Student: The target is an acyl-CoA dehydrogenase from Rhodospirillales: MVGRSAVIRRQLTLAINAALGDETRYAAKLQAGGDFGAAKLAWAAIAEIRLALGSCASHDDDVYALHLGESLMDKRRDYLDLWDDPDGIGTSSFSRILDLVDSVT

The starting design is an antibody Fv: VH: QVQLVQSGAEVKKPGSSVKVSCKASGYTFTDYHIHWVRQAPGQGLEWIGYIYPKVGYTEYNQNFKDKATITADESTNTAYMELSSLRSEDTAFYFCARMAGESNYWGQGTTVTVSS VL: DIQLTQSPSSLSASVGDRVTMSCKSSQSVLESYTGNNYFAWYQQKPGKAPKLLIYWASNLASGVPSRFSGSGSGTDFTLTISSLQPEDIATYYCHQYYDLYTFGGGTKLEIK

The two are predicted to dock like this:
């Protein structure tokens, strides 16, 4: 029998991967459109989100979402320290993923 | 000087496959999409797909998802397009291109002829 | 998929004429975040790769004569040649790069 924490983690992972797929398509669209500055911000946010996901892969299921939320907030801070994102193009990607994490914590 | 140089003309039999190369120079290869576009004799332009080499991200025209496979090799700055299960209708000119707003460079084209 | 419908499919005009052709997109190609229409016009002569004329709906590409202009936003776009020249004989394609990539069916331009 799969435990409740494992089910929650699996559903969260599926939702996050779908959302990242959407964010990746948007970043690619901006770059293809010649909006290179906006694309760079979008790609940089996606890269930090993927680093957060990777850093949490080994956590136990029952603490996964908590640690992922903390890692995402740390990576968002790192992103904002490096990038001037006044229109929030990369910040919105973090918010979308954090909202998914918050929905199960 | 940005250049896209494609491999030479191909003559193939129905049911076989072909792999066309597109060697890029004059820029940072991983920073830009490489697109593939075909044009059958006397016909319009048809987008096949692209690859973004930095992350290996691909997108395809739905009509080509079971026909074309686009890859890239960063060590040689070369993109590839493989067409499988060739049919006479696949006879066309095939272009690679770097298309991003004002940035627009095309390869010389590769003729692929499919005949028995 | 975003469909592009070009009209007319063929066009015949005299040297010196003002020539217009149009392209309709089934969906808006305006990127609201940046304010840019991801829309282009290409010129293609037989046996050659397409040549970019206009990007972002109205921006003239480098090296393109000033007699070419593009206008429109969202879904309705027009290419204009202010004074047709003999070297403008070509097929013209509209192109969207907002959601994947689509070319219009082309407008073949001939001189009377």
């Amino acid at each position: 029998m799969v435990g409740r924490s494992a089910v929650i983690r699996r559903q969260l992972t599926l939702a996050i991967n779908a959302a990242l797929g959407d964010e990746t398509r948007y970043a690619a669209k901006l770059q293809a459109g010649g909006d290179f500055g906006a694309a760079k911000l979008a790609w940089a946010a996606i890269a930090e989100i993927r680093l957060a996901l990777g850093s949490c892969a080994s956590h136990d299921d029952d603490v996964y979402a908590l640690h992922l939320g903390e890692s995402l907030m740390d990576k968002r801070r790192d992103y904002l320290d490096l990038w001037d994102d006044p229109d929030g193009i990369g910040t919105s990607s973090f918010s979308r993923i954090l909202d998914l994490v918050d929905s199960v914590t | 000087q940005v250049q896209l140089v494609q491999s030479g003309a191909e003559v193939k039999k129905p049911g076989s496959s072909v792999k066309v190369s597109c060697k890029a120079s004059g820029y940072t290869f991983t920073d830009y999409h490489i697109h593939w576009v075909r044009q059958a004799p006397g016909q319009g332009l048809e987008w096949i797909g692209y690859i973004y080499p930095k992350v290996g991200y691909t997108e395809y025209n739905q009509n080509f998802k079971d026909k074309a496979t686009i890859t890239a090799d960063e060590s040689t700055n070369t993109a590839y397009m493989e067409l499988s299960s060739l049919r006479s209708e696949d006879t066309a000119f095939y272009f690679c291109a770097r298309m991003a707003g004002e940035s627009n460079y095309w390869g010389q084209g590769t003729t692929v002829t499919v005949s028995s | 998929d975003i469909q592009l419908t070009q009209s007319p499919s063929s066009l015949s005009a005299s040297v010196g004429d003002r020539v217009t052709m149009s392209c309709k997109s089934s969906q808006s190609v305006l990127e609201s975040y940046t304010g840019n229409n991801y829309f282009a016009w290409y010129q293609q002569k037989p046996g050659k790769a397409p040549k970019l004329l206009i990007y972002w709906a109205s921006n003239l590409a480098s090296g393109v004569p000033s007699r070419f202009s593009g206008s429109g936003s969202g879904t309705d776009f027009t290419l204009t040649i202010s004074s047709l020249q003999p070297e403008d004989i070509a097929t013209y394609y509209c192109h969207q790069y907002y959601d994947l990539y689509t070319f219009g069916g082309g407008t073949k331009l001939e001189i009377k």

How does it sit?

Tutor: Every structure and binding effect here comes from computation rather than measurement. H: and L: mark the heavy and light chains, each numbered sequentially; target residues have no prefix.

The antibody straddles the helix bearing Thr24 to Gly33 and the loop after it. H:His33 lies against Ala28 and Ala32, H:Tyr52 and H:Val55 against Trp43, and H:Asp31 makes a backbone hydrogen bond to Gln31. L:Glu31 hydrogen-bonds to Tyr26 and forms a salt bridge with Lys29, while L:Thr34, L:Asn36 and L:Tyr38 hydrogen-bond to Asp35 in the loop.

Student: What happens with H:Y32E, H:Y57L and L:Y98F?

Tutor: Predicted binding is much stronger, making this the best design so far. H:Glu32 only grazes Phe36, where tyrosine packed, and H:Leu57 gives up packing against Thr24 and Ala28. L:Phe98 stays against Lys29 without the hydrogen bond. Meanwhile H:Tyr52 gains contact with Ala28, H:Lys54 with Trp43 and H:Val55 with Thr24. Smaller side chains may let CDR-H2 settle closer, but no single edit can be credited.

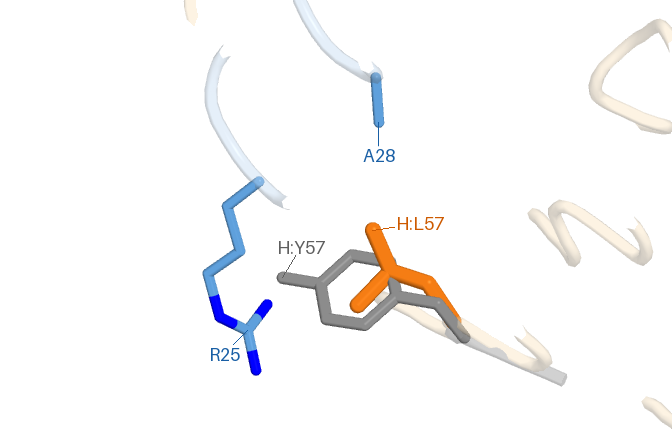
H:Y57L near Arg25 and Ala28, with the old binder laid onto the new pose, the old side chain gray, the new orange and target residues blue. The close-ups each come from a single predicted structure, whose polar contacts are dashed; the description keeps to bonds found in a majority of the models.

Student: Building on that, what about H:D31T and L:Y38T?

Tutor: They are expected to hurt badly, and no reliable pose emerges. H:Asp31 bonded to Gln31, and L:Tyr38 covered Gly33 while bonding to Asp35. Threonine is probably too short to replace that tyrosine.

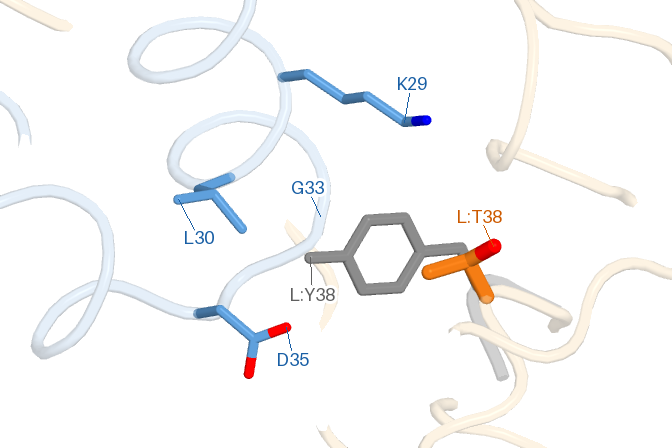
L:Y38T near Gly33 and Asp35, laid onto the earlier design's pose.

Student: And H:H33N, H:K54V and H:V55H?

Tutor: Predicted affinity is about the same, so these edits are not kept. H:Asn33 loses most of histidine's packing along the helix, H:Val54 leaves Trp43, and H:His55 holds Trp43 but not Thr24. Gains elsewhere, including a backbone hydrogen bond between H:Gly101 and Ala32, may compensate.

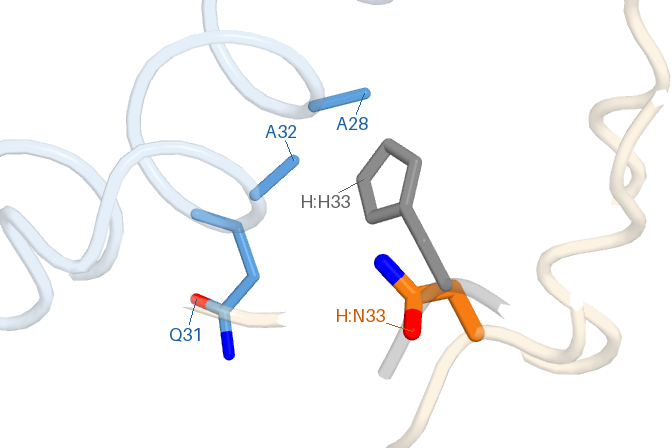
H:H33N beside Ala28, Gln31 and Ala32.

Student: How do H:L57I, L:N36G and L:Y97F fare?

Tutor: Predicted binding is far weaker, with no dependable placement on the target. H:Leu57 only brushed Ala28, and L:Tyr97 rested on Gly33. Glycine removes the L:Asn36 side chain beside Asp35 and could loosen CDR-L1, though the two subtler edits may also matter.

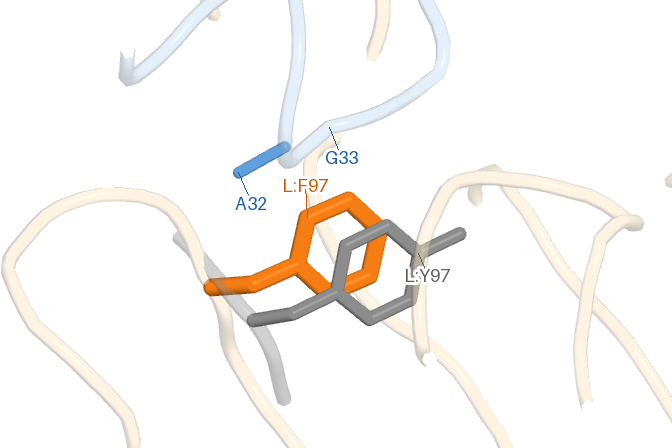
L:Y97F beside Ala32 and Gly33.

Student: What about L:N36H with L:Y101D?

Tutor: The pair is expected to help, and both edits carry forward. L:His36 preserves the hydrogen bond to Asp35, as histidine can also donate to a carboxylate. L:Tyr101 hardly reached Ala32, and the aspartate makes no lasting contact. These contacts don't explain the gain.

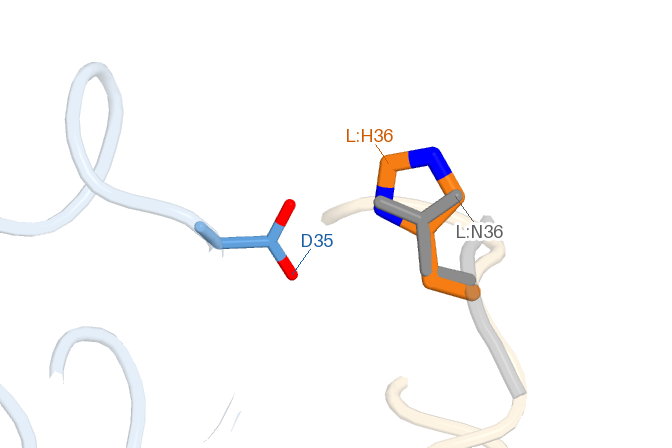
L:N36H beside Asp35.

Student: What do H:G101K, L:E31D, L:Y33F and L:Y38H do?

Tutor: Predicted affinity is much lower. The shorter L:Asp31 keeps Tyr26 but loses Leu30 and the Lys29 salt bridge. L:His38 still bonds to Asp35 but no longer packs against it or Gly33, while L:Phe33 retains Tyr26 and Ile89. H:Lys101 reaches Gly34, and its bulk may be why neighbouring H:Ala100 leaves Ala32 and Phe36.

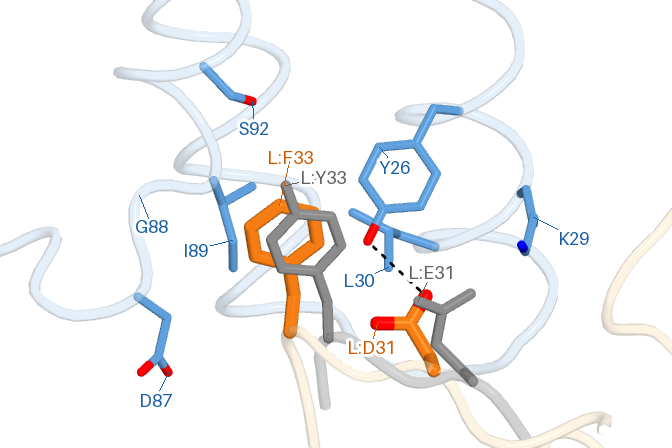
L:Y33F and L:E31D near Tyr26, Lys29, Leu30 and Ile89.

Student: And L:Y38H with H:L57F and L:Y33M instead?

Tutor: This mutant's predicted binding is weaker. H:Phe57 adds packing against Thr24, Arg25 and Ala28, but H:Tyr52 loses Ala28 and H:Lys54 loses Trp43, suggesting that the ring displaces its neighbours. L:Met33 trades Tyr26 for Asp87, and L:His38 again bonds to Asp35 without packing against it.

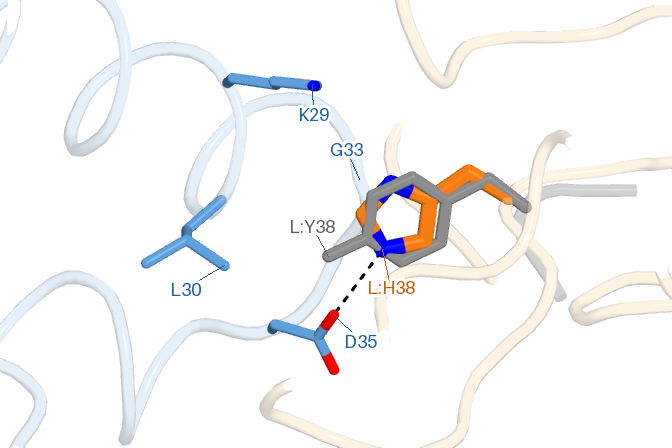
L:Y38H near Lys29, Gly33 and Asp35.

Student: What comes of H:E102D, L:L30I, L:S32P and L:Y33I?

Tutor: Predicted affinity is higher, and this becomes the best design so far. Of the edited residues, only L:Ile33 steadily touches the target, keeping hydrophobic Ile89 and exchanging Tyr26 for Asp87. L:Phe98 gains a backbone hydrogen bond to Lys29, while L:Glu31 loses its salt bridge. Proline might steady CDR-L1, but the contributions can't be separated.

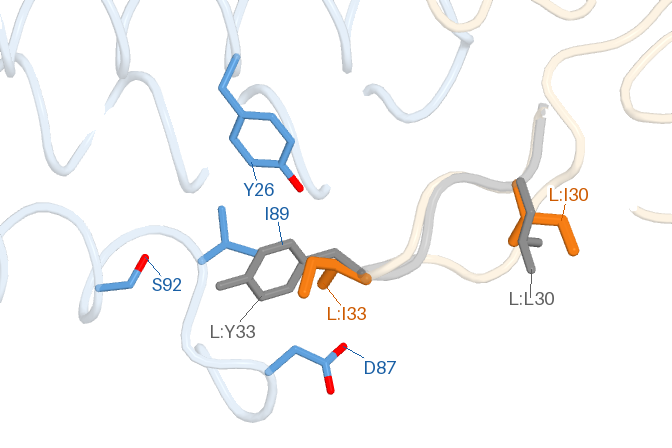
L:Y33I and L:L30I with Tyr26, Asp87 and Ile89.

Student: How about H:K54I and H:L57H?

Tutor: They are expected to hurt. H:His57 lies against Arg25, as leucine now does, but H:Ile54 loses Trp43, perhaps because lysine's long, flexible chain reaches the ring more easily. H:Tyr52 also slips off Ala28, and H:Val55 off Thr24. The mutant containing H:K54V lost the same Trp43 contact at no net cost, so that loss alone may not explain this.

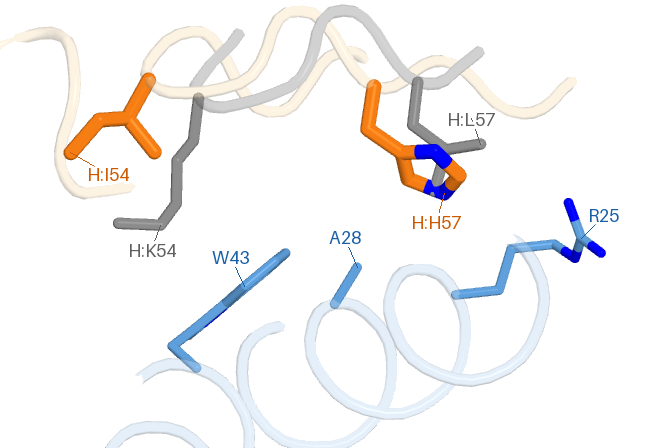
H:L57H and H:K54I with Arg25, Ala28 and Trp43.

Student: What about H:E32Y, H:H33F, L:E31N and L:H36T?

Tutor: Predicted binding is much weaker, and the pose is uncertain. H:Glu32 had come to hydrogen-bond with Gln31, H:His33 fitted against the helix, and L:Glu31 and L:His36 bonded to Tyr26 and Asp35, respectively. Disturbing both chains' footholds together may be too much.

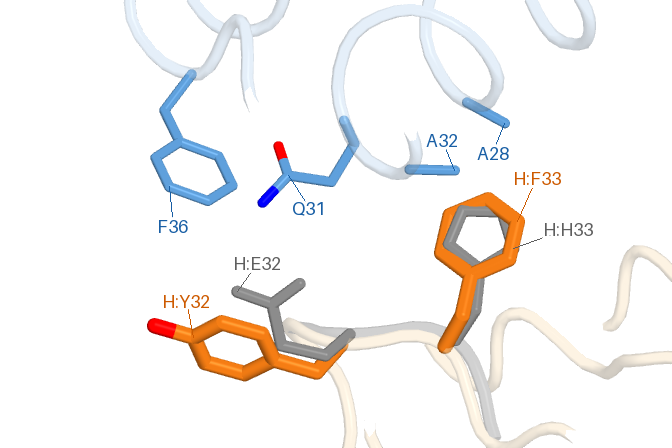
H:H33F and H:E32Y near Gln31, Ala32 and Phe36, laid onto the earlier design's pose.

Student: And H:G101V, L:I33V and L:F98P?

Tutor: Predicted affinity is lower. L:Val33 keeps isoleucine's partners, while L:Pro98 retains the backbone bond to Lys29 but loses the packing. H:Val101 meets Gly34, as H:Ala100 loses Phe36 and H:Asp31 its bond to Gln31. Phe36 was also lost with lysine replacing H:Gly101, so a side chain there may crowd the loop.

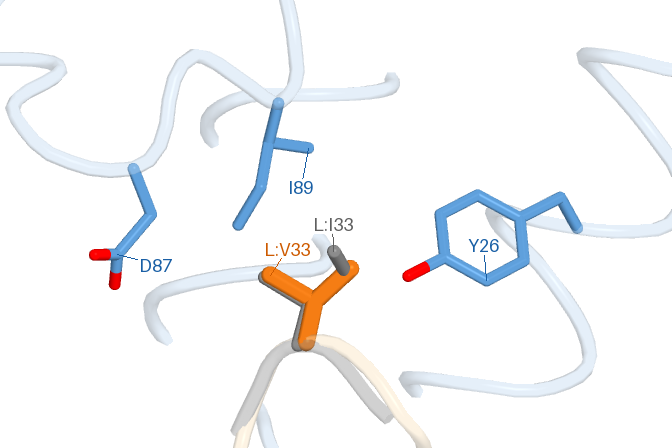
L:I33V near Tyr26, Asp87 and Ile89.

Student: What is the effect of H:L57Q, L:H36R and L:Y38K?

Tutor: The combination is expected to hurt greatly, leaving no trustworthy pose. H:Leu57 lay against Arg25, and both light-chain residues bonded to Asp35. Positive charges might seem suited to aspartate, but long, flexible chains probably reproduce the rings' fit poorly.

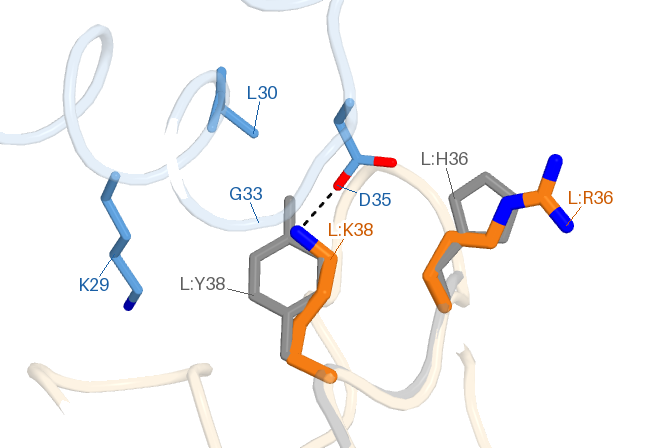
L:Y38K and L:H36R near Lys29, Gly33 and Asp35.

Student: How do L:T34N, L:Y38F and L:Y97N compare?

Tutor: Their predicted binding is far weaker. L:Asn34 bonds to Asp35 but loses threonine's packing. L:Phe38, lacking the hydroxyl, keeps Gly33 and loses Asp35 entirely. L:Asn97 swaps packing against Gly33 for a hydrogen bond to the Ala32 backbone. A looser hold on Asp35 is a plausible cause.

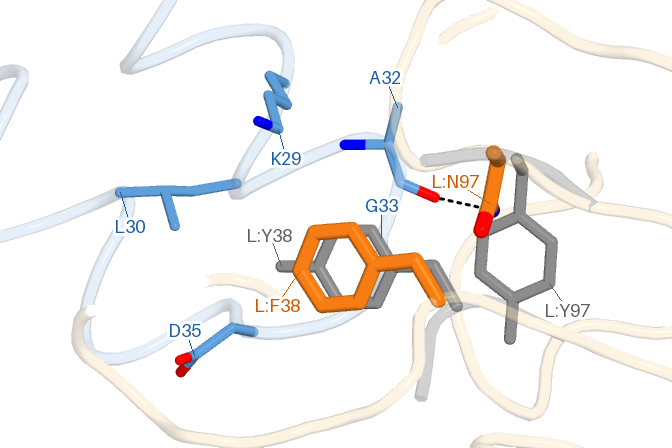
L:Y38F and L:Y97N near Ala32, Gly33 and Asp35.

Student: What about H:D31S, H:Y52R and L:E31D?

Tutor: Predicted affinity is far lower, and the complex can't be modelled reliably. H:Tyr52 spanned Ala28, Gln31 and Trp43, a surface likely to suit a ring better than arginine. The other edits may disturb the bonds to Gln31 and Tyr26.

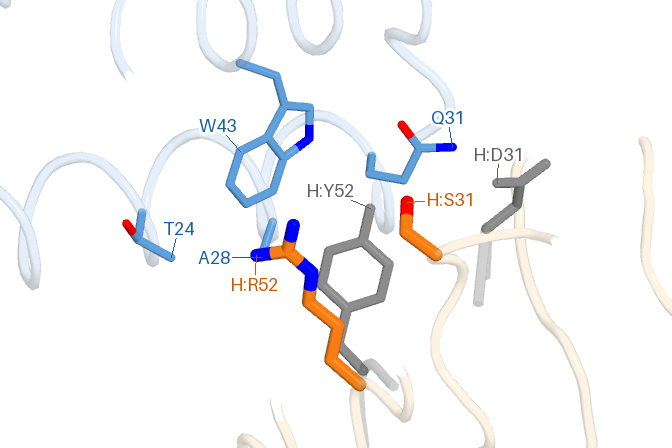
H:Y52R and H:D31S near Ala28, Gln31 and Trp43, laid onto the earlier design's pose.

Student: And H:L57D, L:Y38D and L:Y97E?

Tutor: These are expected to hurt severely, and no convincing pose appears. Leucine against Arg25 and both tyrosines over Gly33 give way to acids. Burying carboxylates is costly, and L:Asp38 would probably repel Asp35.

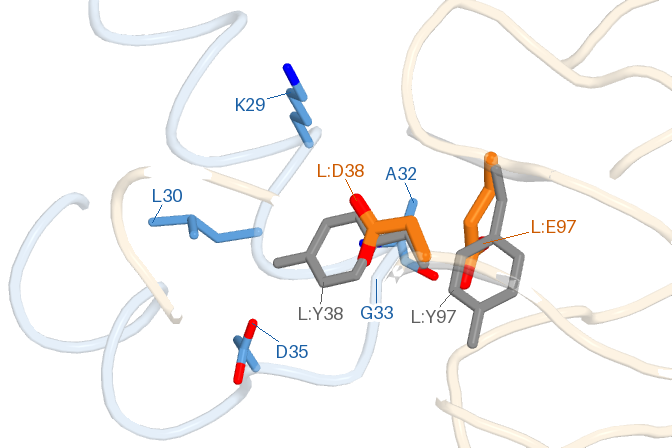
L:Y38D and L:Y97E near Gly33 and Asp35, laid onto the earlier design's pose.

Student: What happens with H:D31P, H:L57N and L:E31R?

Tutor: Predicted binding is much weaker, without a clear pose. Proline could distort the backbone that bonded to Gln31, and asparagine may pack less well against Arg25. L:Arg31 replaces the glutamate that held Tyr26 and Leu30, possibly bringing a repulsive charge near Lys29.

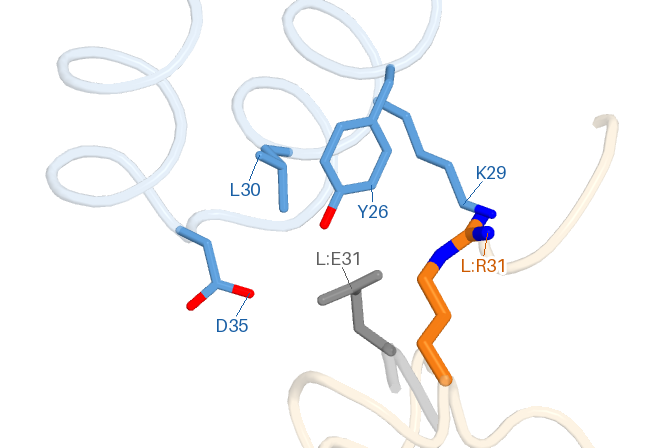
L:E31R near Tyr26, Lys29 and Leu30, laid onto the earlier design's pose.

Student: Which design is best overall?

Tutor: The one carrying H:Y32E, H:Y57L, H:E102D, L:L30I, L:S32P, L:Y33I, L:N36H, L:Y98F and L:Y101D. Its interface is confidently modelled, and its predicted affinity is far higher than the starting design's: VH: QVQLVQSGAEVKKPGSSVKVSCKASGYTFTDEHIHWVRQAPGQGLEWIGYIYPKVGLTEYNQNFKDKATITADESTNTAYMELSSLRSEDTAFYFCARMAGDSNYWGQGTTVTVSS VL: DIQLTQSPSSLSASVGDRVTMSCKSSQSVIEPITGHNYFAWYQQKPGKAPKLLIYWASNLASGVPSRFSGSGSGTDFTLTISSLQPEDIATYYCHQYFDLDTFGGGTKLEIK

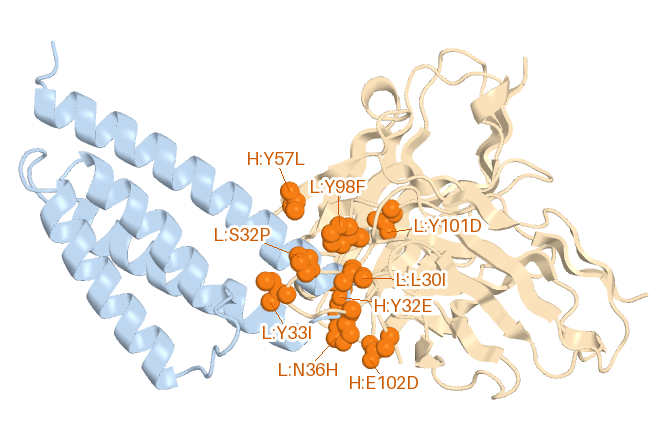
The final complex, with the target pale blue, the binder pale orange and side chains that differ from the start as orange spheres.

Student: So what does this target want from a binder?

Tutor: Edits always came in groups, so each preference is an inference. The predictions favor surrounding Asp35 with well-fitted hydrogen-bond donors: L:Thr34, histidine or asparagine at L:36, and especially L:Tyr38, which offers both ring and hydroxyl. Every mutant replacing it has weaker predicted binding. They favor aromatics over Gly33 and Gly34, from L:Tyr97 and L:Trp56, and against Lys29, from L:Phe98. Glutamate at L:31 reaches Tyr26 and Leu30, although its salt bridge seems dispensable, and isoleucine at L:33 suits Ile89.

On the heavy chain, they favor H:Asp31 and H:Glu32 bonding to Gln31, H:Tyr52 and its neighbours packing around Trp43, a moderately sized leucine at H:57, and glycine at H:101 beside the H:Ala100 contact with Phe36. They argue against acids or long basic side chains facing Asp35, shortening or reversing the charge of L:Glu31, and added bulk that wins a contact at its neighbours' expense.